Biochemist: The target is YtrA, an HTH-type transcriptional repressor from Thermotogota, or possibly one domain of it.

Target sequence: MWLDIDMRSPVPIYDQIKRGVREEIIKGKLKEGDTLPSIREMASQIRVNPNTVARAYRELEMEGTIMARQGLGYIVVSDGEKVRDSMFDTLSEELKEPILRLKKSGISLDKLLEVIENIWKYQS

Starting minibinder: MTRKDINLLIEAARAAHAEALRDFRRKNDMGSPAARAQYREISDIFNEMERILLKFKLKYFGDSDD

Predicted complex (target, then binder):
């Protein structure tokens, strides 16, 4: 598995690792049931602190992308379609609070949707 | 979810922001301090939504169209 880590990116290194793993799953190079490199192996390969890899793997496990298995290390438990669906679910959850605040501000959901639809459909 | 999808959502959020504020000004007395406060609150919420979308785009699609 080859990951390109950009030390100058504003994106934290653990997020770059997560993105790289997801991309390998989406490409089909990592399949459900496949084993990831160990934390120490991955850290050596991409030249980053093992604690950073451990955080990335823990977060991928919390998302349901990989799983720790007794005697097997970390295995892939997702696929490209599920990874893409999980990304949408994450965004939906992040937008929930501001959408609810718009509701409280007096803008109805129907009005908001109408505004979006009119712009989308007619470009006025 | 693709890079095109998130770009489309950002565009839609910007358009919805502009239309929501324009509609608010048409329906409210902007001389009222209460109306001006509400206008600012609506704008702040849309700005936050755009920040969320942009942060998401960077986190999940971080490279350009290469």
């Amino acid at each position: 598995m080859w990951l390109d880590i950009d030390m100058r990116s504003p994106v934290p290194i653990y997020d770059q690792i997560k993105r790289g793993v997801r991309e390998e799953i989406i490409k089909g190079k990592l399949k459900e049931g496949d084993t990831l490199p160990s934390i120490r192996e991955m850290a050596s390969q991409i030249r980053v602190n093992p604690n950073t890899v451990a955080r990335a793997y823990r977060e991928l496990e919390m998302e349901g992308t990989i799983m720790a298995r007794q005697g097997l290390g970390y295995i892939v438990v997702s696929d490209g379609e599920k990874v893409r669906d999980s990304m949408f679910d994450t965004l939906s959850e992040e937008l929930k609070e501001p959408i609810l605040r718009l509701k409280k501000s007096g803008i109805s959901l129907d009005k908001l949707l109408e505004v979006i639809e009119n712009i989308w459909k007619y470009q006025s | 979810m693709t890079r095109k999808d998130i770009n489309l959502l950002i565009e839609a959020a910007r358009a919805a922001h502009a239309e929501a504020l324009r509609d608010f000004r048409r329906k409210n007395d902007m001389g009222s301090p209460a109306a001006r406060a509400q206008y600012r609150e609506i704008s702040d919420i849309f700005n936050e939504m755009e920040r969320i979308l942009l942060k998401f785009k960077l986190k999940y699609f971080g490279d350009s169209d290469d």

How does the binder sit?

Structural biologist: Its second helix lays I45, M49, I52 and F56 along a largely hydrophobic stretch of the target, from M87 to L102. Its first helix meets the target's V115, I116 and W120. All structures and binding changes here are computed, with none confirmed by measurement.

Biochemist: What does G62D do, in the binder's tail?

Structural biologist: It is predicted to be neutral. Glycine grazes the target's R19, while aspartate grazes both R19 and E23, whose charges may offset each other. The binder's F61 gains a backbone hydrogen bond to R19, but its I52 loses the target's P98. The starting design remains the template.

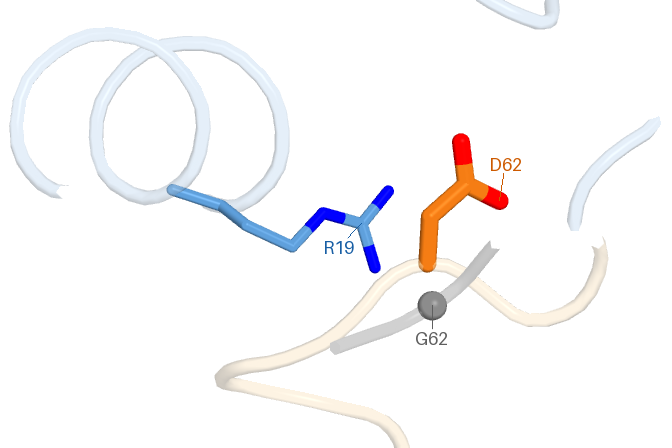
G62D near the target's R19, with the old side chain gray, the new one orange and target residues blue. Throughout, dashed lines are the polar contacts of just the one model drawn; the description keeps to bonds found in a majority of the models.

Biochemist: And K59I with D63P?

Structural biologist: The modelled interaction gets stronger, making this the template. At the end of helix 2, isoleucine gives up lysine's salt bridge to the target's D15 but still touches it, and removes a positive charge near the target's K18. Proline brushes the target's R19, where aspartate had no lasting contact. Less repulsion or a stiffer tail could help, but the two mutations cannot be separated.

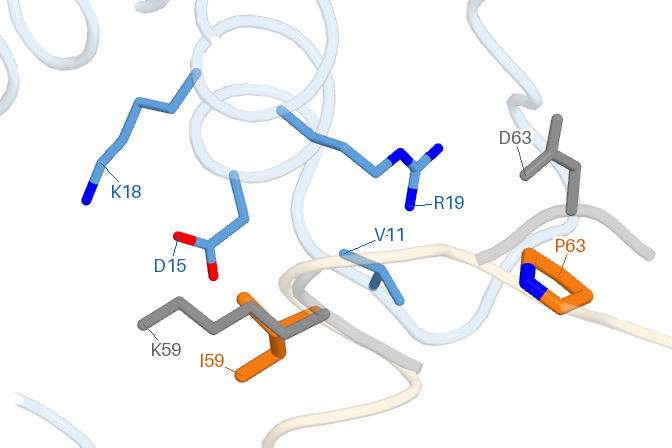
K59I and D63P with the target's V11, D15, K18 and R19.

Biochemist: What about A15V and M49V, one in each helix?

Structural biologist: The pair is predicted to be tolerated, and the template stays. V15 adds the target's V115 to alanine's contact with I119. V49 keeps only the target's P98, whereas methionine also reached L95 and L102. Helix 1 loses contacts elsewhere too, so gains and losses may balance.

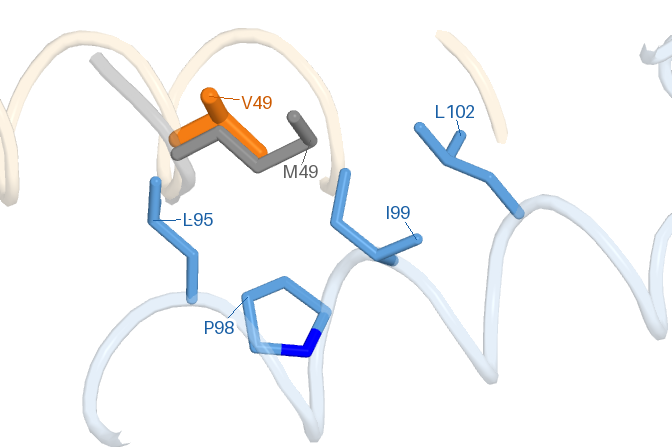
M49V with the target's L95, P98, I99 and L102.

Biochemist: Q38H, early in helix 2?

Structural biologist: It is predicted to be harmless, though not carried forward. Histidine, like glutamine, donates a hydrogen bond to the backbone of the target's S105.

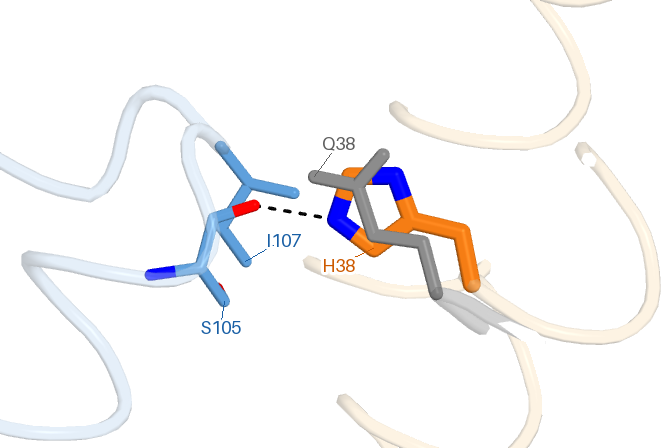
Q38H beside the target's S105 and I107.

Biochemist: How about E48D with G62L?

Structural biologist: That mutant comes out far behind in the prediction and is dropped. In the template, E48 on helix 2 lightly touches the target's R101, and G62 its R19. The mutant cannot be placed reliably, so its contacts are unknown. Aspartate may be too short, or leucine may restrict the tail.

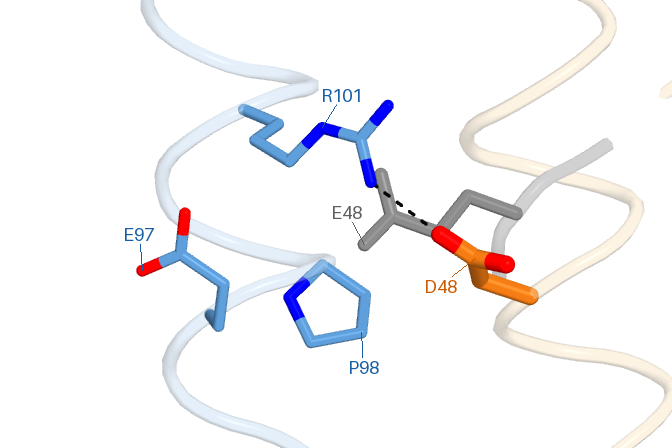
E48D with the target's E97, P98 and R101.

Biochemist: And I45W, L58D and F61E together?

Structural biologist: They are predicted to be severely damaging, so the template holds. I45 nestles against the target's P98, R101 and L102, L58 against its V11, and F61 against its M87. Again, no trustworthy binding arrangement emerges. Tryptophan could crowd its site, and the acids replace hydrophobic contacts, but no single culprit is isolated.

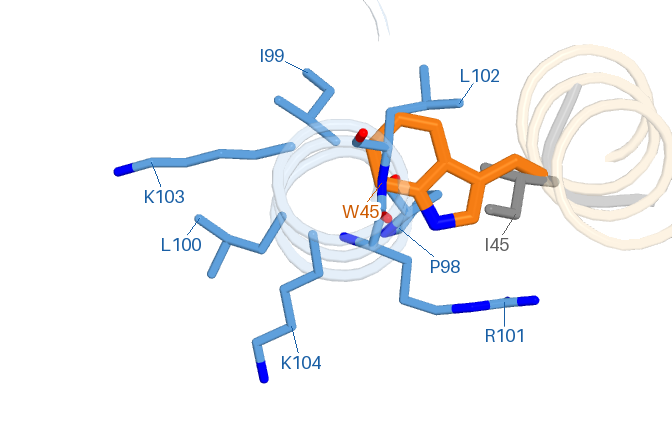
I45W overlaid on the template's pose, with target residues P98 to K104.

Biochemist: What happens with A13N, K27E and G62D?

Structural biologist: The combination is predicted to be beneficial and becomes the template. Positions 13 and 27, in helix 1, have no persistent target contact before or after, and position 62 still just grazes the target's R19. The contacts don't explain the gain, and G62D alone looked neutral on the starting design.

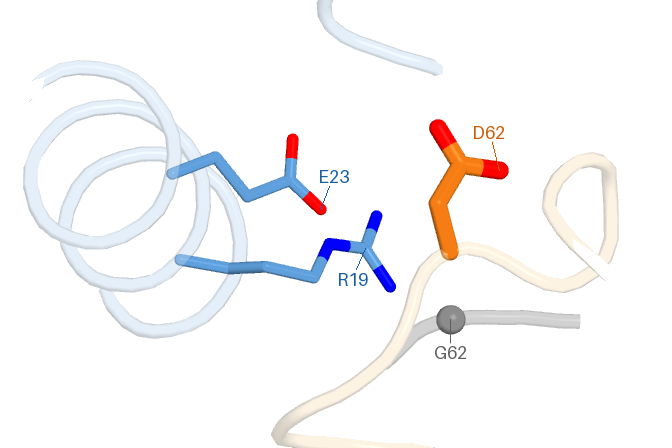
G62D with the target's R19 and E23.

Biochemist: L8F, in helix 1?

Structural biologist: It is predicted to be advantageous, and it joins the template. Leucine touched the target's W120 and Q123, while phenylalanine lies against I116, I119 and W120. The larger aromatic ring probably covers this hydrophobic patch better, even though the binder's F46 loses the target's L112.

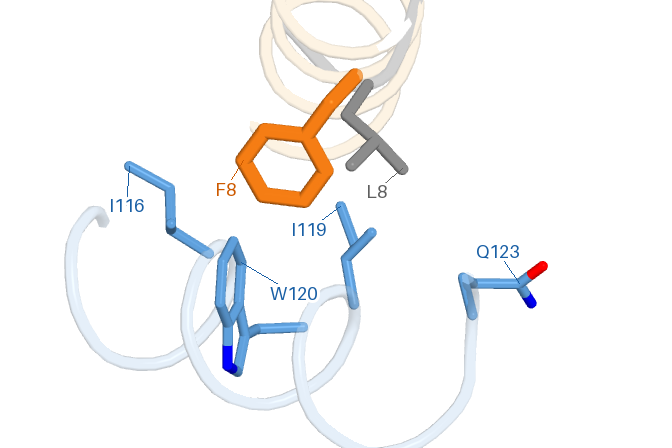
L8F with the target's I116, I119, W120 and Q123.

Biochemist: And next door, L9V?

Structural biologist: The modelled interaction gets weaker, so leucine stays. It only just reaches the target's L91, and the shorter valine loses that touch. Valine also suits helices less well, which may matter as much.

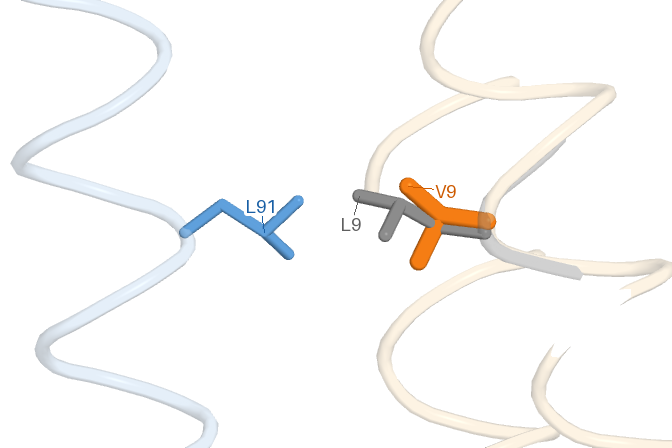
L9V near the target's L91.

Biochemist: What about E19Q with Q38H?

Structural biologist: Together they are predicted to be neutral, leaving the template unchanged. In helix 1, glutamine rests against the target's V115 as glutamate did, and H38 keeps the bond to its S105. The binder's F46 and M49 pick up the target's L112 and L102, without evident benefit.

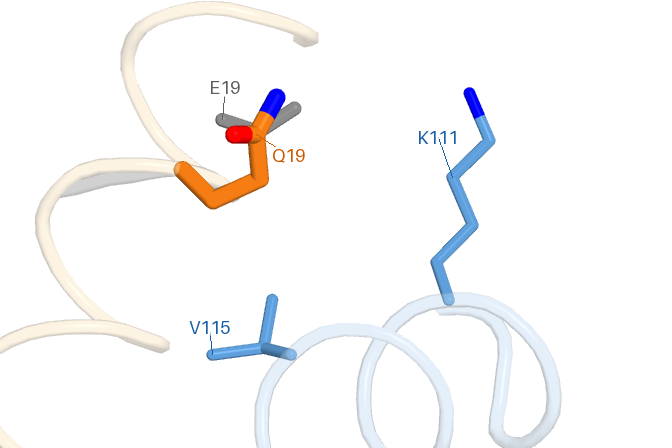
E19Q with the target's K111 and V115.

Biochemist: K4E, Q38H and S64D?

Structural biologist: This mutant is predicted to be strongly deleterious and is set aside. Neither position 4 in helix 1 nor position 64 in the tail holds a target contact, before or after, and H38 retains its hydrogen bond. The binder's K55 even gains a salt bridge with the target's E94, so the contacts leave the loss unexplained.

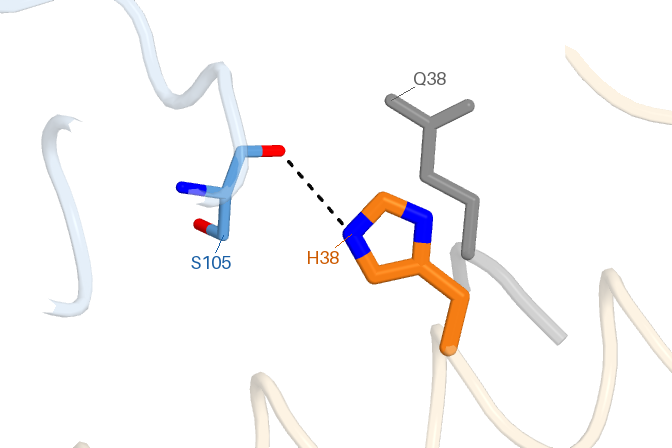
Q38H beside the target's S105.

Biochemist: Suppose K4E and Q38H come with N47D instead?

Structural biologist: That set is predicted to be tolerated, with the template unchanged. H38 bonds as before, E4 stays clear of the target, and so does either residue at 47 in helix 2. The comparison casts suspicion on S64D, perhaps for adding charge to an already acidic tail, although it never appears alone.

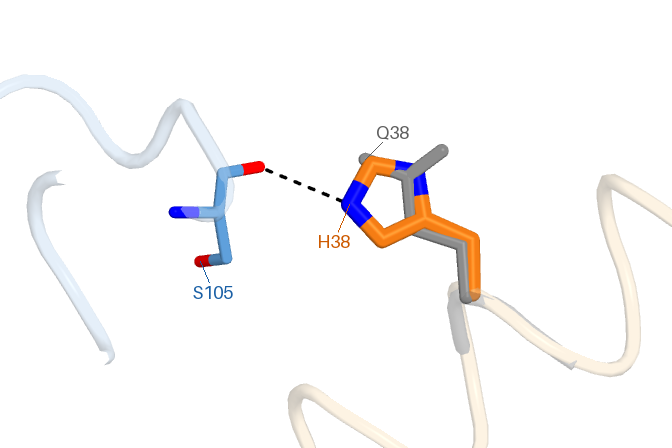
Q38H and the target's S105.

Biochemist: What of E19Q, Q38H and F56H?

Structural biologist: The mutant comes out behind in the prediction and is not kept. The first two mutations preserve their contacts and looked neutral together, which points to F56H. Phenylalanine covers the target's M87, T90 and L91. Histidine keeps L91 and hydrogen-bonds to the M87 backbone, apparently a poor exchange for the more hydrophobic ring.

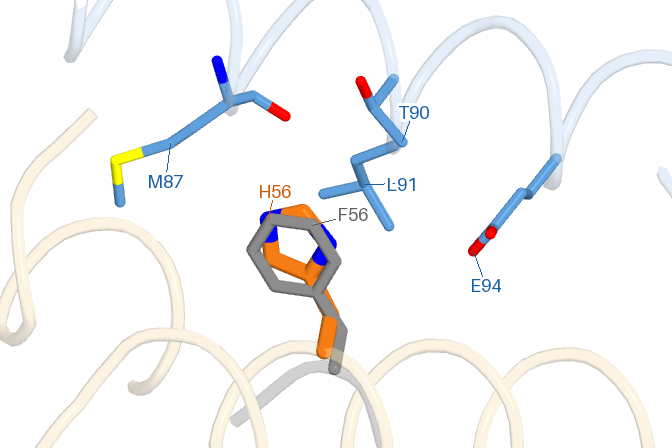
F56H with the target's M87, T90, L91 and E94.

Biochemist: L58Y and Y60T, at the end of helix 2?

Structural biologist: They are predicted to be very harmful, so the template stands. L58 sat against the target's V11 and made a backbone hydrogen bond to its R19, whereas tyrosine merely skims both. Y60 lay against the target's R22 and M87, while the small threonine only brushes R19, E23 and M87. The binder's M1 and I59 lose interactions too, suggesting that this whole end loosens, through either mutation or both.

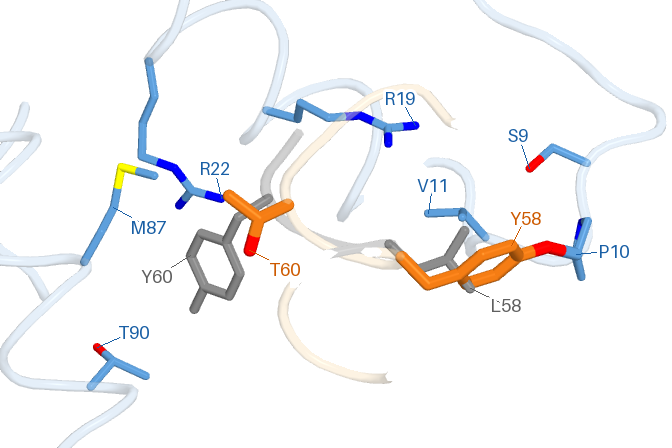
L58Y and Y60T with target residues including V11, R19, R22 and M87.

Biochemist: And Q38H alone on the current template?

Structural biologist: It is predicted to be neutral and is left out. The bond to the target's S105 persists. The binder's E19 gains a salt bridge with the target's K111, to no clear advantage.

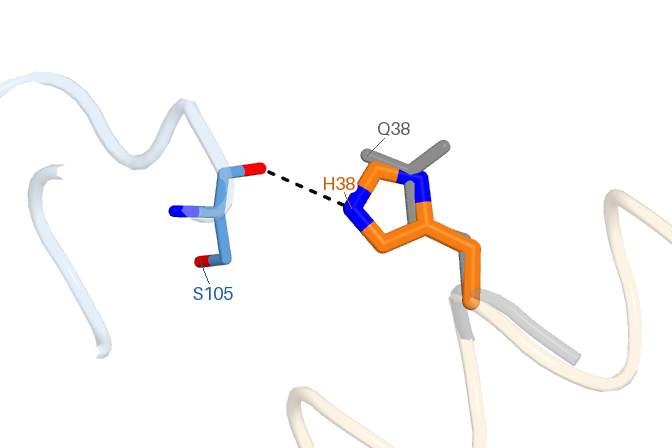
Q38H next to the target's S105.

Biochemist: E19Q by itself?

Structural biologist: It is predicted to be harmless, and the template stays. Both residues lean on the target's V115, so the charge seems dispensable.

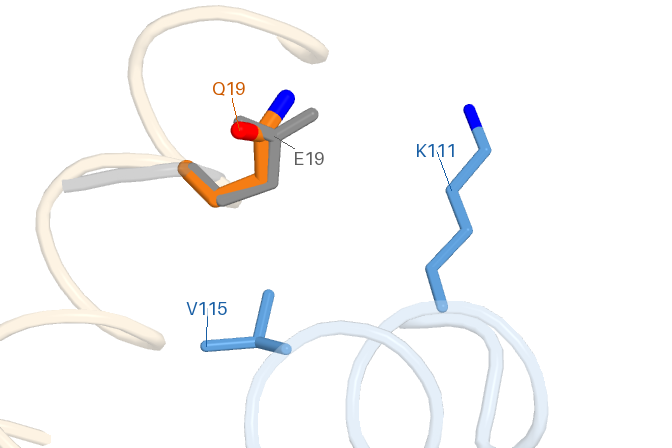
E19Q near the target's K111 and V115.

Biochemist: Which design is best overall?

Structural biologist: The template carrying L8F, A13N, K27E, K59I, G62D and D63P. It comes out far ahead of the start in the prediction, with a confidently modelled interface.

Final sequence: MTRKDINFLIEANRAAHAEALRDFRRENDMGSPAARAQYREISDIFNEMERILLKFKLIYFDPSDD

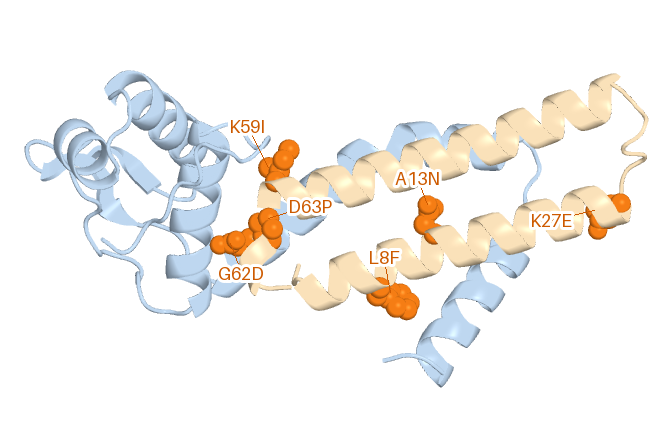
The final complex, with the target pale blue, the binder pale orange and side chains that differ from the start as orange spheres.

Biochemist: So what does this target want from a binder?

Structural biologist: The predictions favor hydrophobic coverage. That means phenylalanine at binder position 8 for the target's I116, I119 and W120, leucine at 9, and phenylalanine at 56 for the target's M87, T90 and L91. The binder's I45, M49, I52 and L53 line the target's L91 to L102, while its L58, Y60 and F61 hold the target's V11, R22 and M87. At the edges, binder position 38 accepts either hydrogen-bond donor, glutamine or histidine, and 19 accepts glutamate or glutamine. Isoleucine at 59 with proline at 63 is favored as a pair.

The predictions argue against valine at 9 and histidine at 56. With less certainty about the individual mutations responsible, they also disfavor S64D, E48D with G62L, and the combinations that change size or charge at 45, 58, 60 and 61.